User: The target is a response regulator receiver domain-containing protein from Methylocapsa palsarum: MSELREPTERQPEHSPVVLIVDDEPFIRATAEDCLGEAGFDVITATNADNALSVLDARSDVRVVFTDVQMPGTMDGLGLAQKIHERWPRIGVVVTSGRKRPTEASLCDDPFLEKPYSPSTLVREIRESVLRHGKRI

The starting design is a 74-residue minibinder: MPFGVSKEKYEEYEKIFREVYAEYKEKYGLKLSNKDQAEIAMLIAAEKFSKEEAEEFFKRVLARLLAEQKAAEQ

Computed backbone of the complex, before any changes:
């Protein structure tokens, strides 16, 4: 008999928390619907500063899904870098309306080119949760 | 097709979206940019297969957008 079973940590259940960062209401609404239907808890932010405030205030965010093109002092690639520096255990998934640009290829995070299907979004987020959640 | 989805499915879902959006615009005052309208139709073409499933998805997304619009108006 093996003791392996991944420790289910049968805490009073909690869904993985995903932070969606995008300044376009449609993108936030669509991603929120898709990920909510897939069983994630979703929070949203409209720019990088709001996202950083959420991350400072919560310790339960597992994955950040961010658009590259965002107005403000920091775009989505800058946000991803900041997250990797300050919360290295949080997964980041990046999306853009363009093919992966040369600058984006300097980032190892998963990249979703728009338009993406709901099932592709859910798959990528689920993979990121697995990569950054239960591993030692 | 520029998005890797069937052109026929894209056109079918775009028509469904336009009808649902027209209802939300007329009855509830929802306002979407032309960019948002185009992106919604494209995303659905990649995923929803039945008329009913696409319609329900559009309704859920439009309801979230309406709620956000109302909140922004305070």
């Amino acid at each position: 008999m093996s003791e392996l079973r991944e420790p289910t940590e049968r805490q009073p259940e909690h869904s993985p928390v995903v932070l969606i960062v995008d300044d376009e209401p449609f993108i936030r609404a669509t991603a929120e619907d898709c990920l909510g239907e897939a069983g994630f808890d979703v929070i949203t932010a409209t720019n990088a500063d709001n996202a950083l405030s959420v991350l400072d205030a919560r310790s339960d965010v597992r994955v950040v899904f961010t658009d590259v093109q965002m107005p403000g002092t920091m775009d989505g690639l800058g946000l991803a870098q900041k997250i990797h520096e300050r919360w290295p255990r949080i997964g980041v998934v990046v999306t853009s309306g363009r093919k992966r640009p040369t600058e984006a290829s300097l980032c190892d995070d998963p990249f979703l080119e728009k338009p993406y299907s709901p099932s592709t979004l859910v798959r990528e987020i689920r993979e990121s949760v697995l990569r950054h959640g239960k591993r030692i | 097709m520029p998005f890797g989805v069937s052109k026929e499915k894209y056109e079918e879902y775009e028509k469904i979206f336009r009808e649902v959006y027209a209802e939300y615009k007329e009855k509830y005052g929802l306002k979407l940019s032309n960019k948002d309208q185009a992106e919604i139709a494209m995303l659905i073409a990649a995923e929803k297969f039945s008329k009913e499933e696409a319609e329900e998805f559009f309704k859920r997304v439009l309801a979230r957008l309406l709620a956000e619009q109302k909140a922004a108006e305070q």

What is the site like?

Expert: The target offers nonpolar surface at P25, F26, I27 and A29, along with T30, basic R28 and acidic E24, E32, D33 and E37. A second stretch runs from P115 to S119. Nothing here is measured: structures and effects on binding are all model predictions.

User: Each step is compared with the parent sequence, the best design so far. What does F3L do in a binder loop?

Expert: F3L is predicted to be harmless but brings no gain, so F3 stays. Neither design is placed reliably on the target, leaving no contacts to compare.

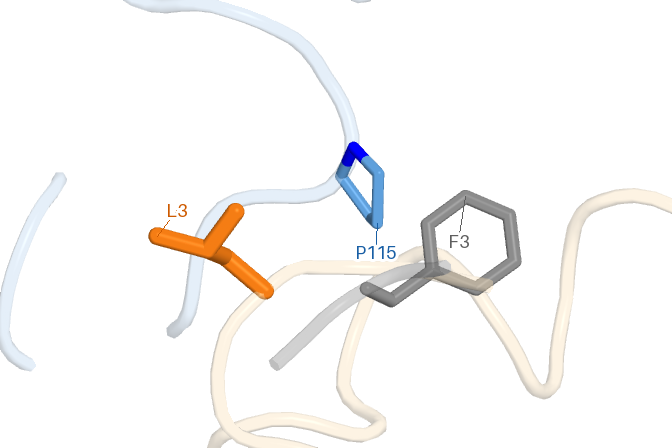
F3L is shown with target P115, with the old side chain gray, the new one orange and the target residue blue. Throughout, dashed lines are the polar contacts of just the one model drawn; the text goes by what most predictions agree on, which may be fewer bonds.

User: And I40M, in binder helix 2?

Expert: Predicted affinity increases, and I40M enters the parent sequence. The binder now takes a defined position, with M40 against target F26. A flexible side chain may fit that ring better than isoleucine, which branches close to the backbone.

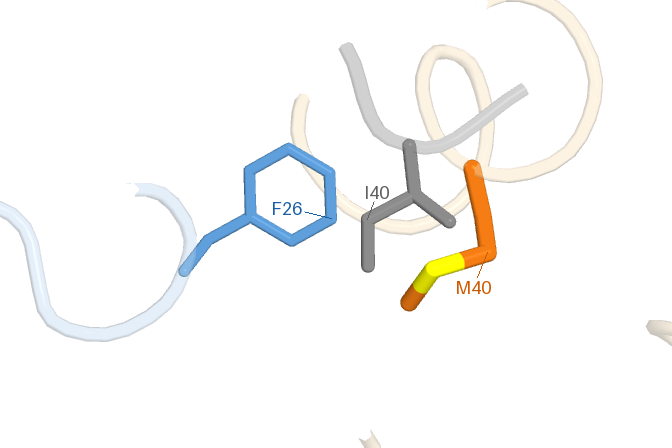
I40M is shown with target F26.

User: What about R64K, in helix 3?

Expert: Predicted affinity is essentially unchanged, and R64 stays. Both side chains lie against target A29, E32 and D33. Arginine forms salt bridges with both acids and lysine only with D33, suggesting that the E32 bridge is dispensable.

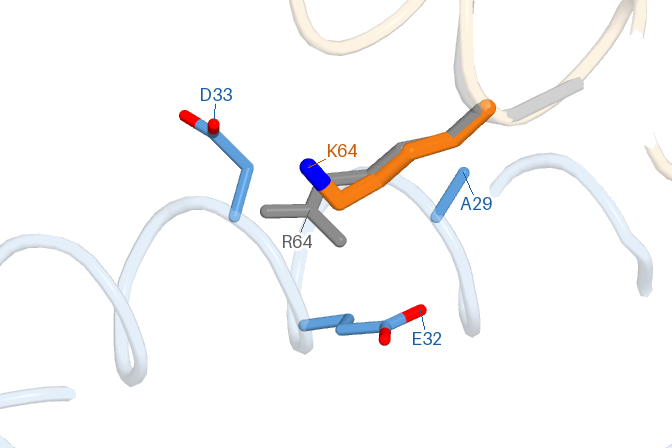
R64K is shown with target A29, E32 and D33.

User: How does D36V in helix 2 fare with E68V in helix 3?

Expert: The pair is predicted to be harmful and is dropped. In the parent sequence, D36 touches target F26 near the like-charged E24, while E68 forms a salt bridge with target R28. The variant has no dependable placement. Losing that bridge may outweigh any relief from repulsion, though the replacements are not separated.

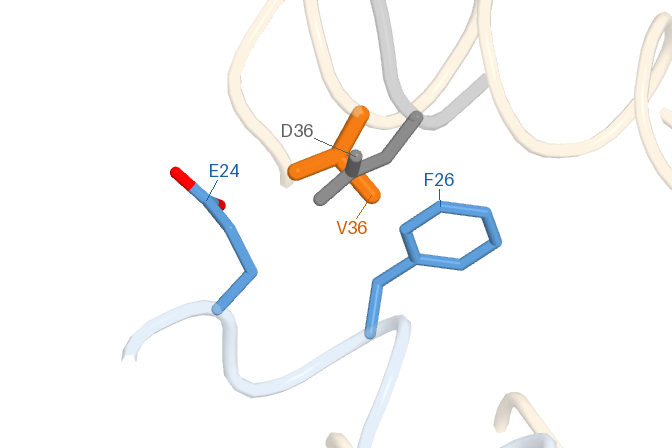
D36V is shown with target E24 and F26.

User: What about E47D in helix 2 with L65K in helix 3?

Expert: This design is far less likely to bind, by the model, and is discarded. Binder E47 touches target P118 and hydrogen-bonds to S119, while binder L65 covers target P25, F26 and A29. The variant's position is uncertain. Aspartate may be too short for those bonds, and lysine's charge may suit the nonpolar patch poorly.

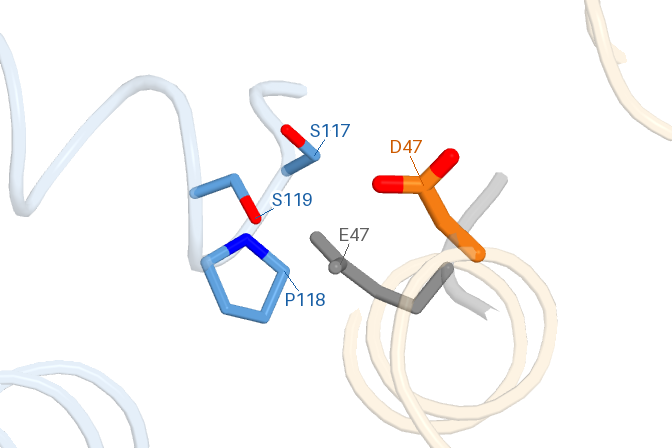
E47D, overlaid on the parent sequence's pose, is shown with target S117, P118 and S119.

User: And V61I with L65S, both in helix 3?

Expert: Predicted affinity decreases sharply, so neither is kept. Binder V61 normally rests on target T30 and D33, but the variant finds no convincing arrangement. Isoleucine could crowd that spot, or small, polar serine could leave the patch under binder L65 uncovered.

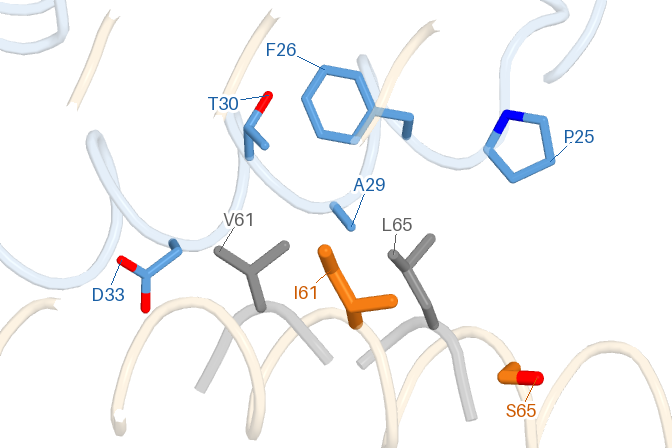
V61I and L65S, overlaid on the parent sequence's pose, are shown with target P25, F26, A29, T30 and D33.

User: What follows from E39R and M40L in helix 2?

Expert: The pair is superior by the score, and both carry forward. Both positions still touch target F26, and R39 adds a salt bridge to target E24. Binder L43 gains contact with target P118, and binder F57 with target D33, while binder K35 loses its E24 bridge and L65 leaves F26. A positive charge near E24 plausibly helps, but neither replacement can take sole credit.

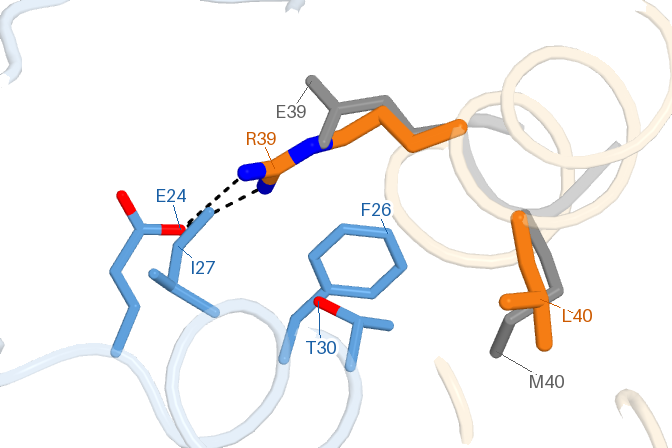
E39R and M40L are shown with target E24, F26, I27 and T30.

User: How about E47Q with L65V?

Expert: They are inferior by the score and are set aside. Q47 loses glutamate's hold on target P118 and S119, and V65 touches target P25 and F26 instead of P25 and A29. The binder shifts, bringing its L30 and L32 onto F26 and breaking the R39 salt bridge. Either replacement could drive that movement.

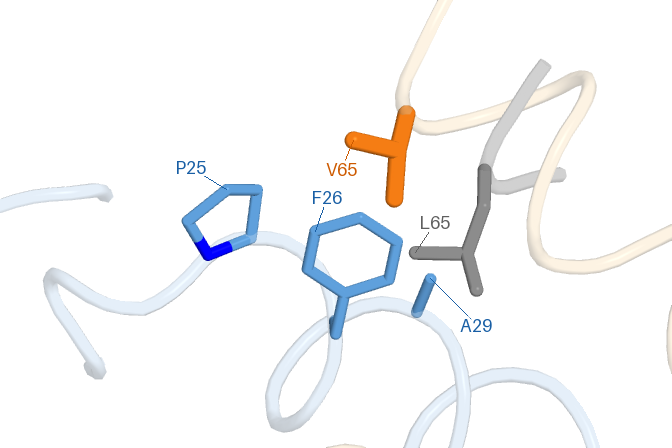
L65V is shown with target P25, F26 and A29.

User: What do R60Y and L65F do in helix 3?

Expert: They are predicted to be very harmful, and the parent sequence stands. Binder R60 pairs with target D33 and E37 through salt bridges that tyrosine cannot make. Phenylalanine may also be too bulky against target P25 and A29. With no reliable placement for the variant, the cause remains uncertain.

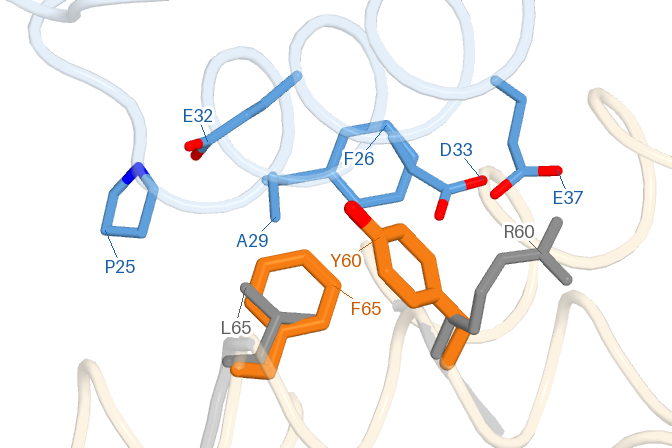
R60Y and L65F, overlaid on the parent sequence's pose, are shown with target P25, F26, A29, E32, D33 and E37.

User: And L40P with L43Q, in helix 2?

Expert: Binding is much less likely, by the model, so both leucines stay. L40 contacts target F26, and L43 contacts target T30 and P118. Their replacements merely graze target I27 and P115, respectively, and the binder moves, losing its R39 bridge. Proline probably distorts the helix, while glutamine may be too polar here.

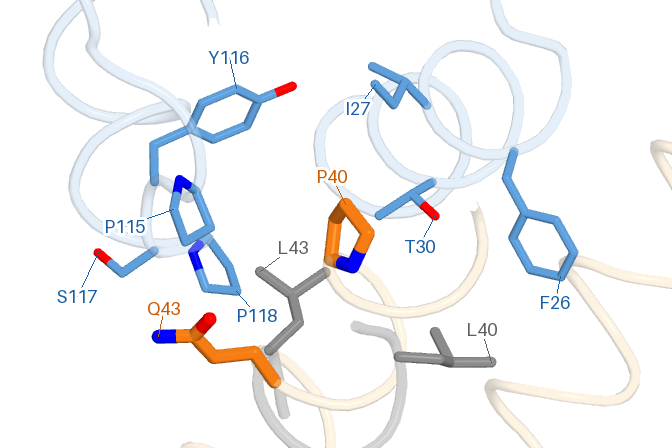
L40P and L43Q are shown with target F26, I27, T30 and P115 through P118.

User: What about F17L in helix 1 together with R64K?

Expert: The combination is predicted to be helpful and becomes the parent sequence. Binder position 17 makes no lasting target contact either way. K64 bridges to target D33, whereas R64 in the preceding design bridges to E32. Binder I44 also reaches target P118, and E47 gains a hydrogen bond to target S117. Since R64K alone is neutral in an earlier background, F17L may act indirectly, but the contacts do not settle this.

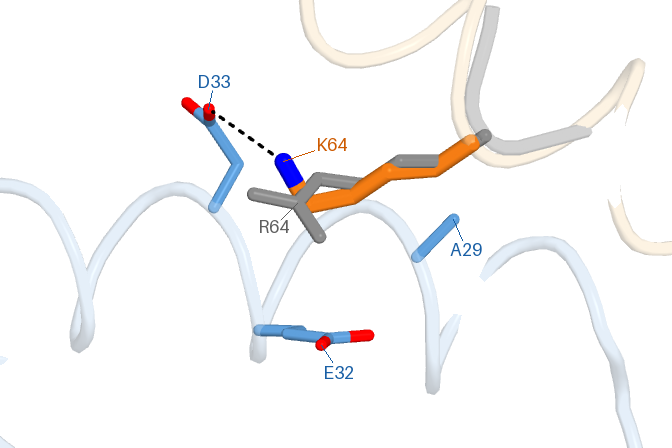
R64K is shown with target A29, E32 and D33.

User: What does L43A do?

Expert: Predicted affinity decreases steeply, and L43 is retained. Leucine spans target T30 and P118, while alanine hardly reaches P118. Binder D36, I44 and E47 lose contacts too, suggesting that this leucine's bulk seats much of helix 2.

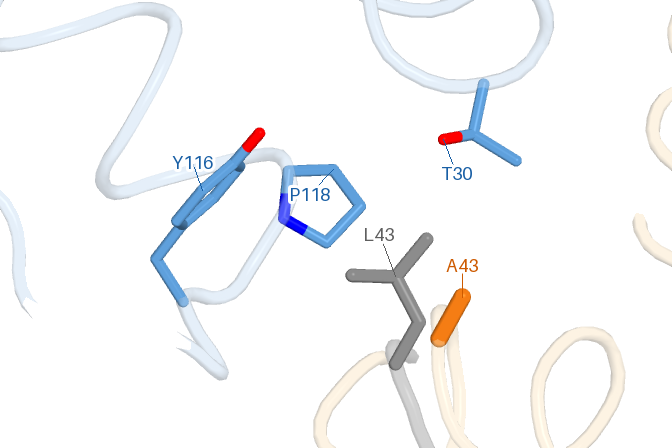
L43A is shown with target T30, Y116 and P118.

User: And E68W?

Expert: E68W makes binding less likely, by the model, and is dropped. Tryptophan keeps contact with target P25 but loses the salt bridge to R28, and binder E47 loses some contact with target S117 and S119. Charge appears more useful here than size.

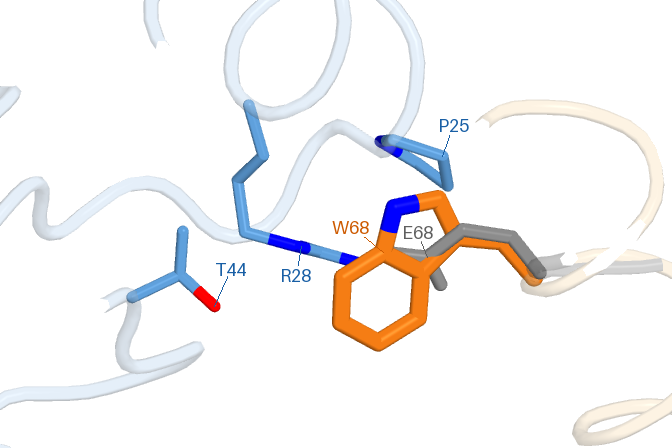
E68W is shown with target P25, R28 and T44.

User: How do R39G and L40M fare?

Expert: By the score they are inferior, so neither carries forward. M40 still rests on target F26, but G39 only brushes it and cannot pair with target E24. Binder L43 leaves target P118 and gains I27. The missing arginine is a plausible cause, although methionine may contribute.

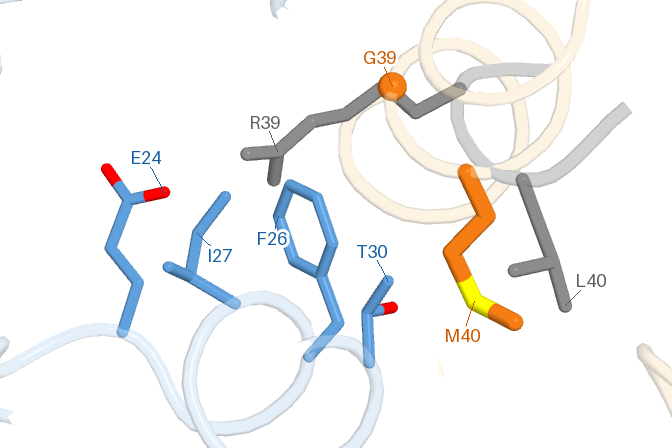
R39G and L40M are shown with target E24, F26, I27 and T30.

User: What about R39E with L43A?

Expert: This step is predicted to be strongly harmful and is rejected. E39 touches target F26 without bridging to E24, and A43 only skims target S117 and P118. L43A causes a large predicted loss alone, so the cost of reversing the charge is unclear.

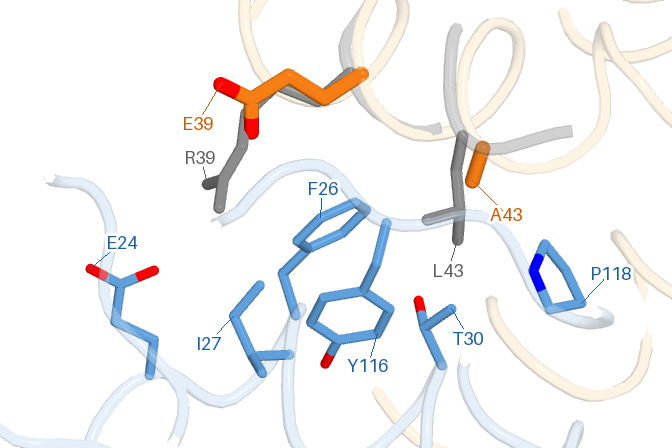
R39E and L43A are shown with target E24, F26, I27, T30, Y116 and P118.

User: And D36M with R39M?

Expert: The design is far inferior by the score, leaving the parent sequence unchanged. Both methionines touch target F26, but the salt bridge to target E24 disappears along with the nearby like charge, and binder I44 leaves target P118. Nonpolar contact alone seems a poor substitute for these charged residues.

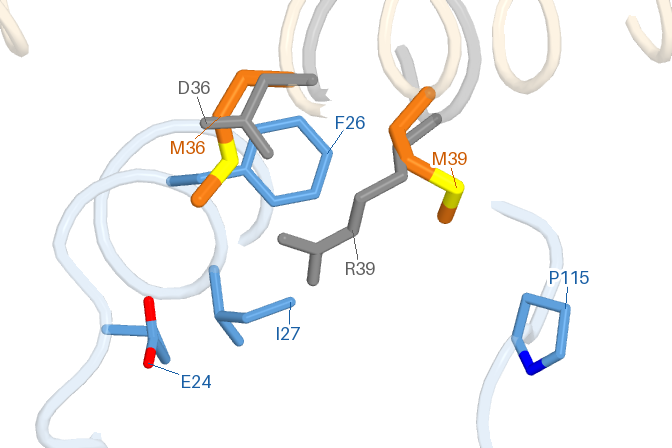
D36M and R39M are shown with target E24, F26, I27 and P115.

User: What does I44A do in helix 2?

Expert: Predicted affinity increases, and I44A is kept. Alanine gives up isoleucine's contact with target P118, while binder F3 settles against target P115, Y116 and S117. The smaller side chain may leave room for that loop to approach.

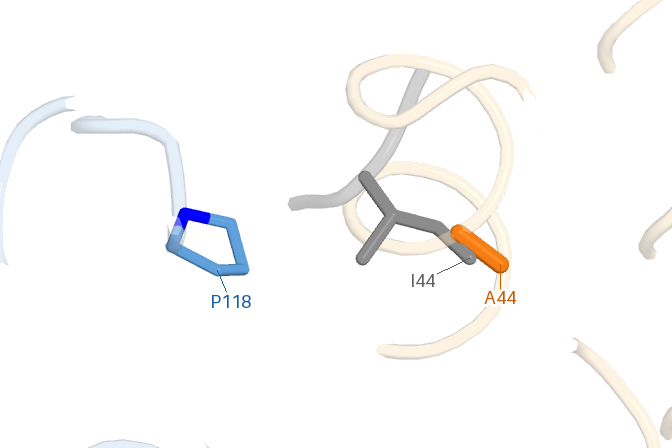
I44A is shown with target P118.

User: Which design is best overall?

Expert: The best carries F17L, E39R, I40L, I44A and R64K relative to the start: MPFGVSKEKYEEYEKILREVYAEYKEKYGLKLSNKDQARLAMLAAAEKFSKEEAEEFFKRVLAKLLAEQKAAEQ

It is far more likely to bind than the starting design, by the model, and its interface is predicted with confidence.

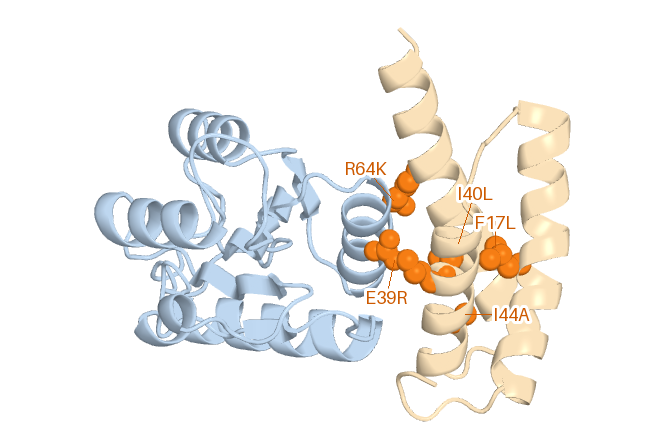
The final complex is shown with the target pale blue, the binder pale orange and side chains that differ from the start as orange spheres.

User: What does this target want from a binder?

Expert: The predictions favor a nonpolar center bordered by matching charges. On helix 2, binder L43 spans target F26, T30 and P118, with binder D36, R39 and L40 also against F26. On helix 3, V61 meets target T30 and D33, F57 meets D33, and L65 covers target P25 and A29. A small residue at binder position 44 is favored, accompanied by loop residue F3 lying along target P115 to S117.

Around that center, they favor positive binder side chains facing target acids: R39 toward E24, R60 toward D33 and E37, and K64 toward D33. Binder glutamates suit position 68, opposite target R28, and position 47, which hydrogen-bonds to target S119.

The clearest things to avoid are shrinking L43 to alanine and trading E68 for tryptophan. Paired replacements also argue, less directly, against proline in helix 2 and against giving up R39, E47, R60 or L65.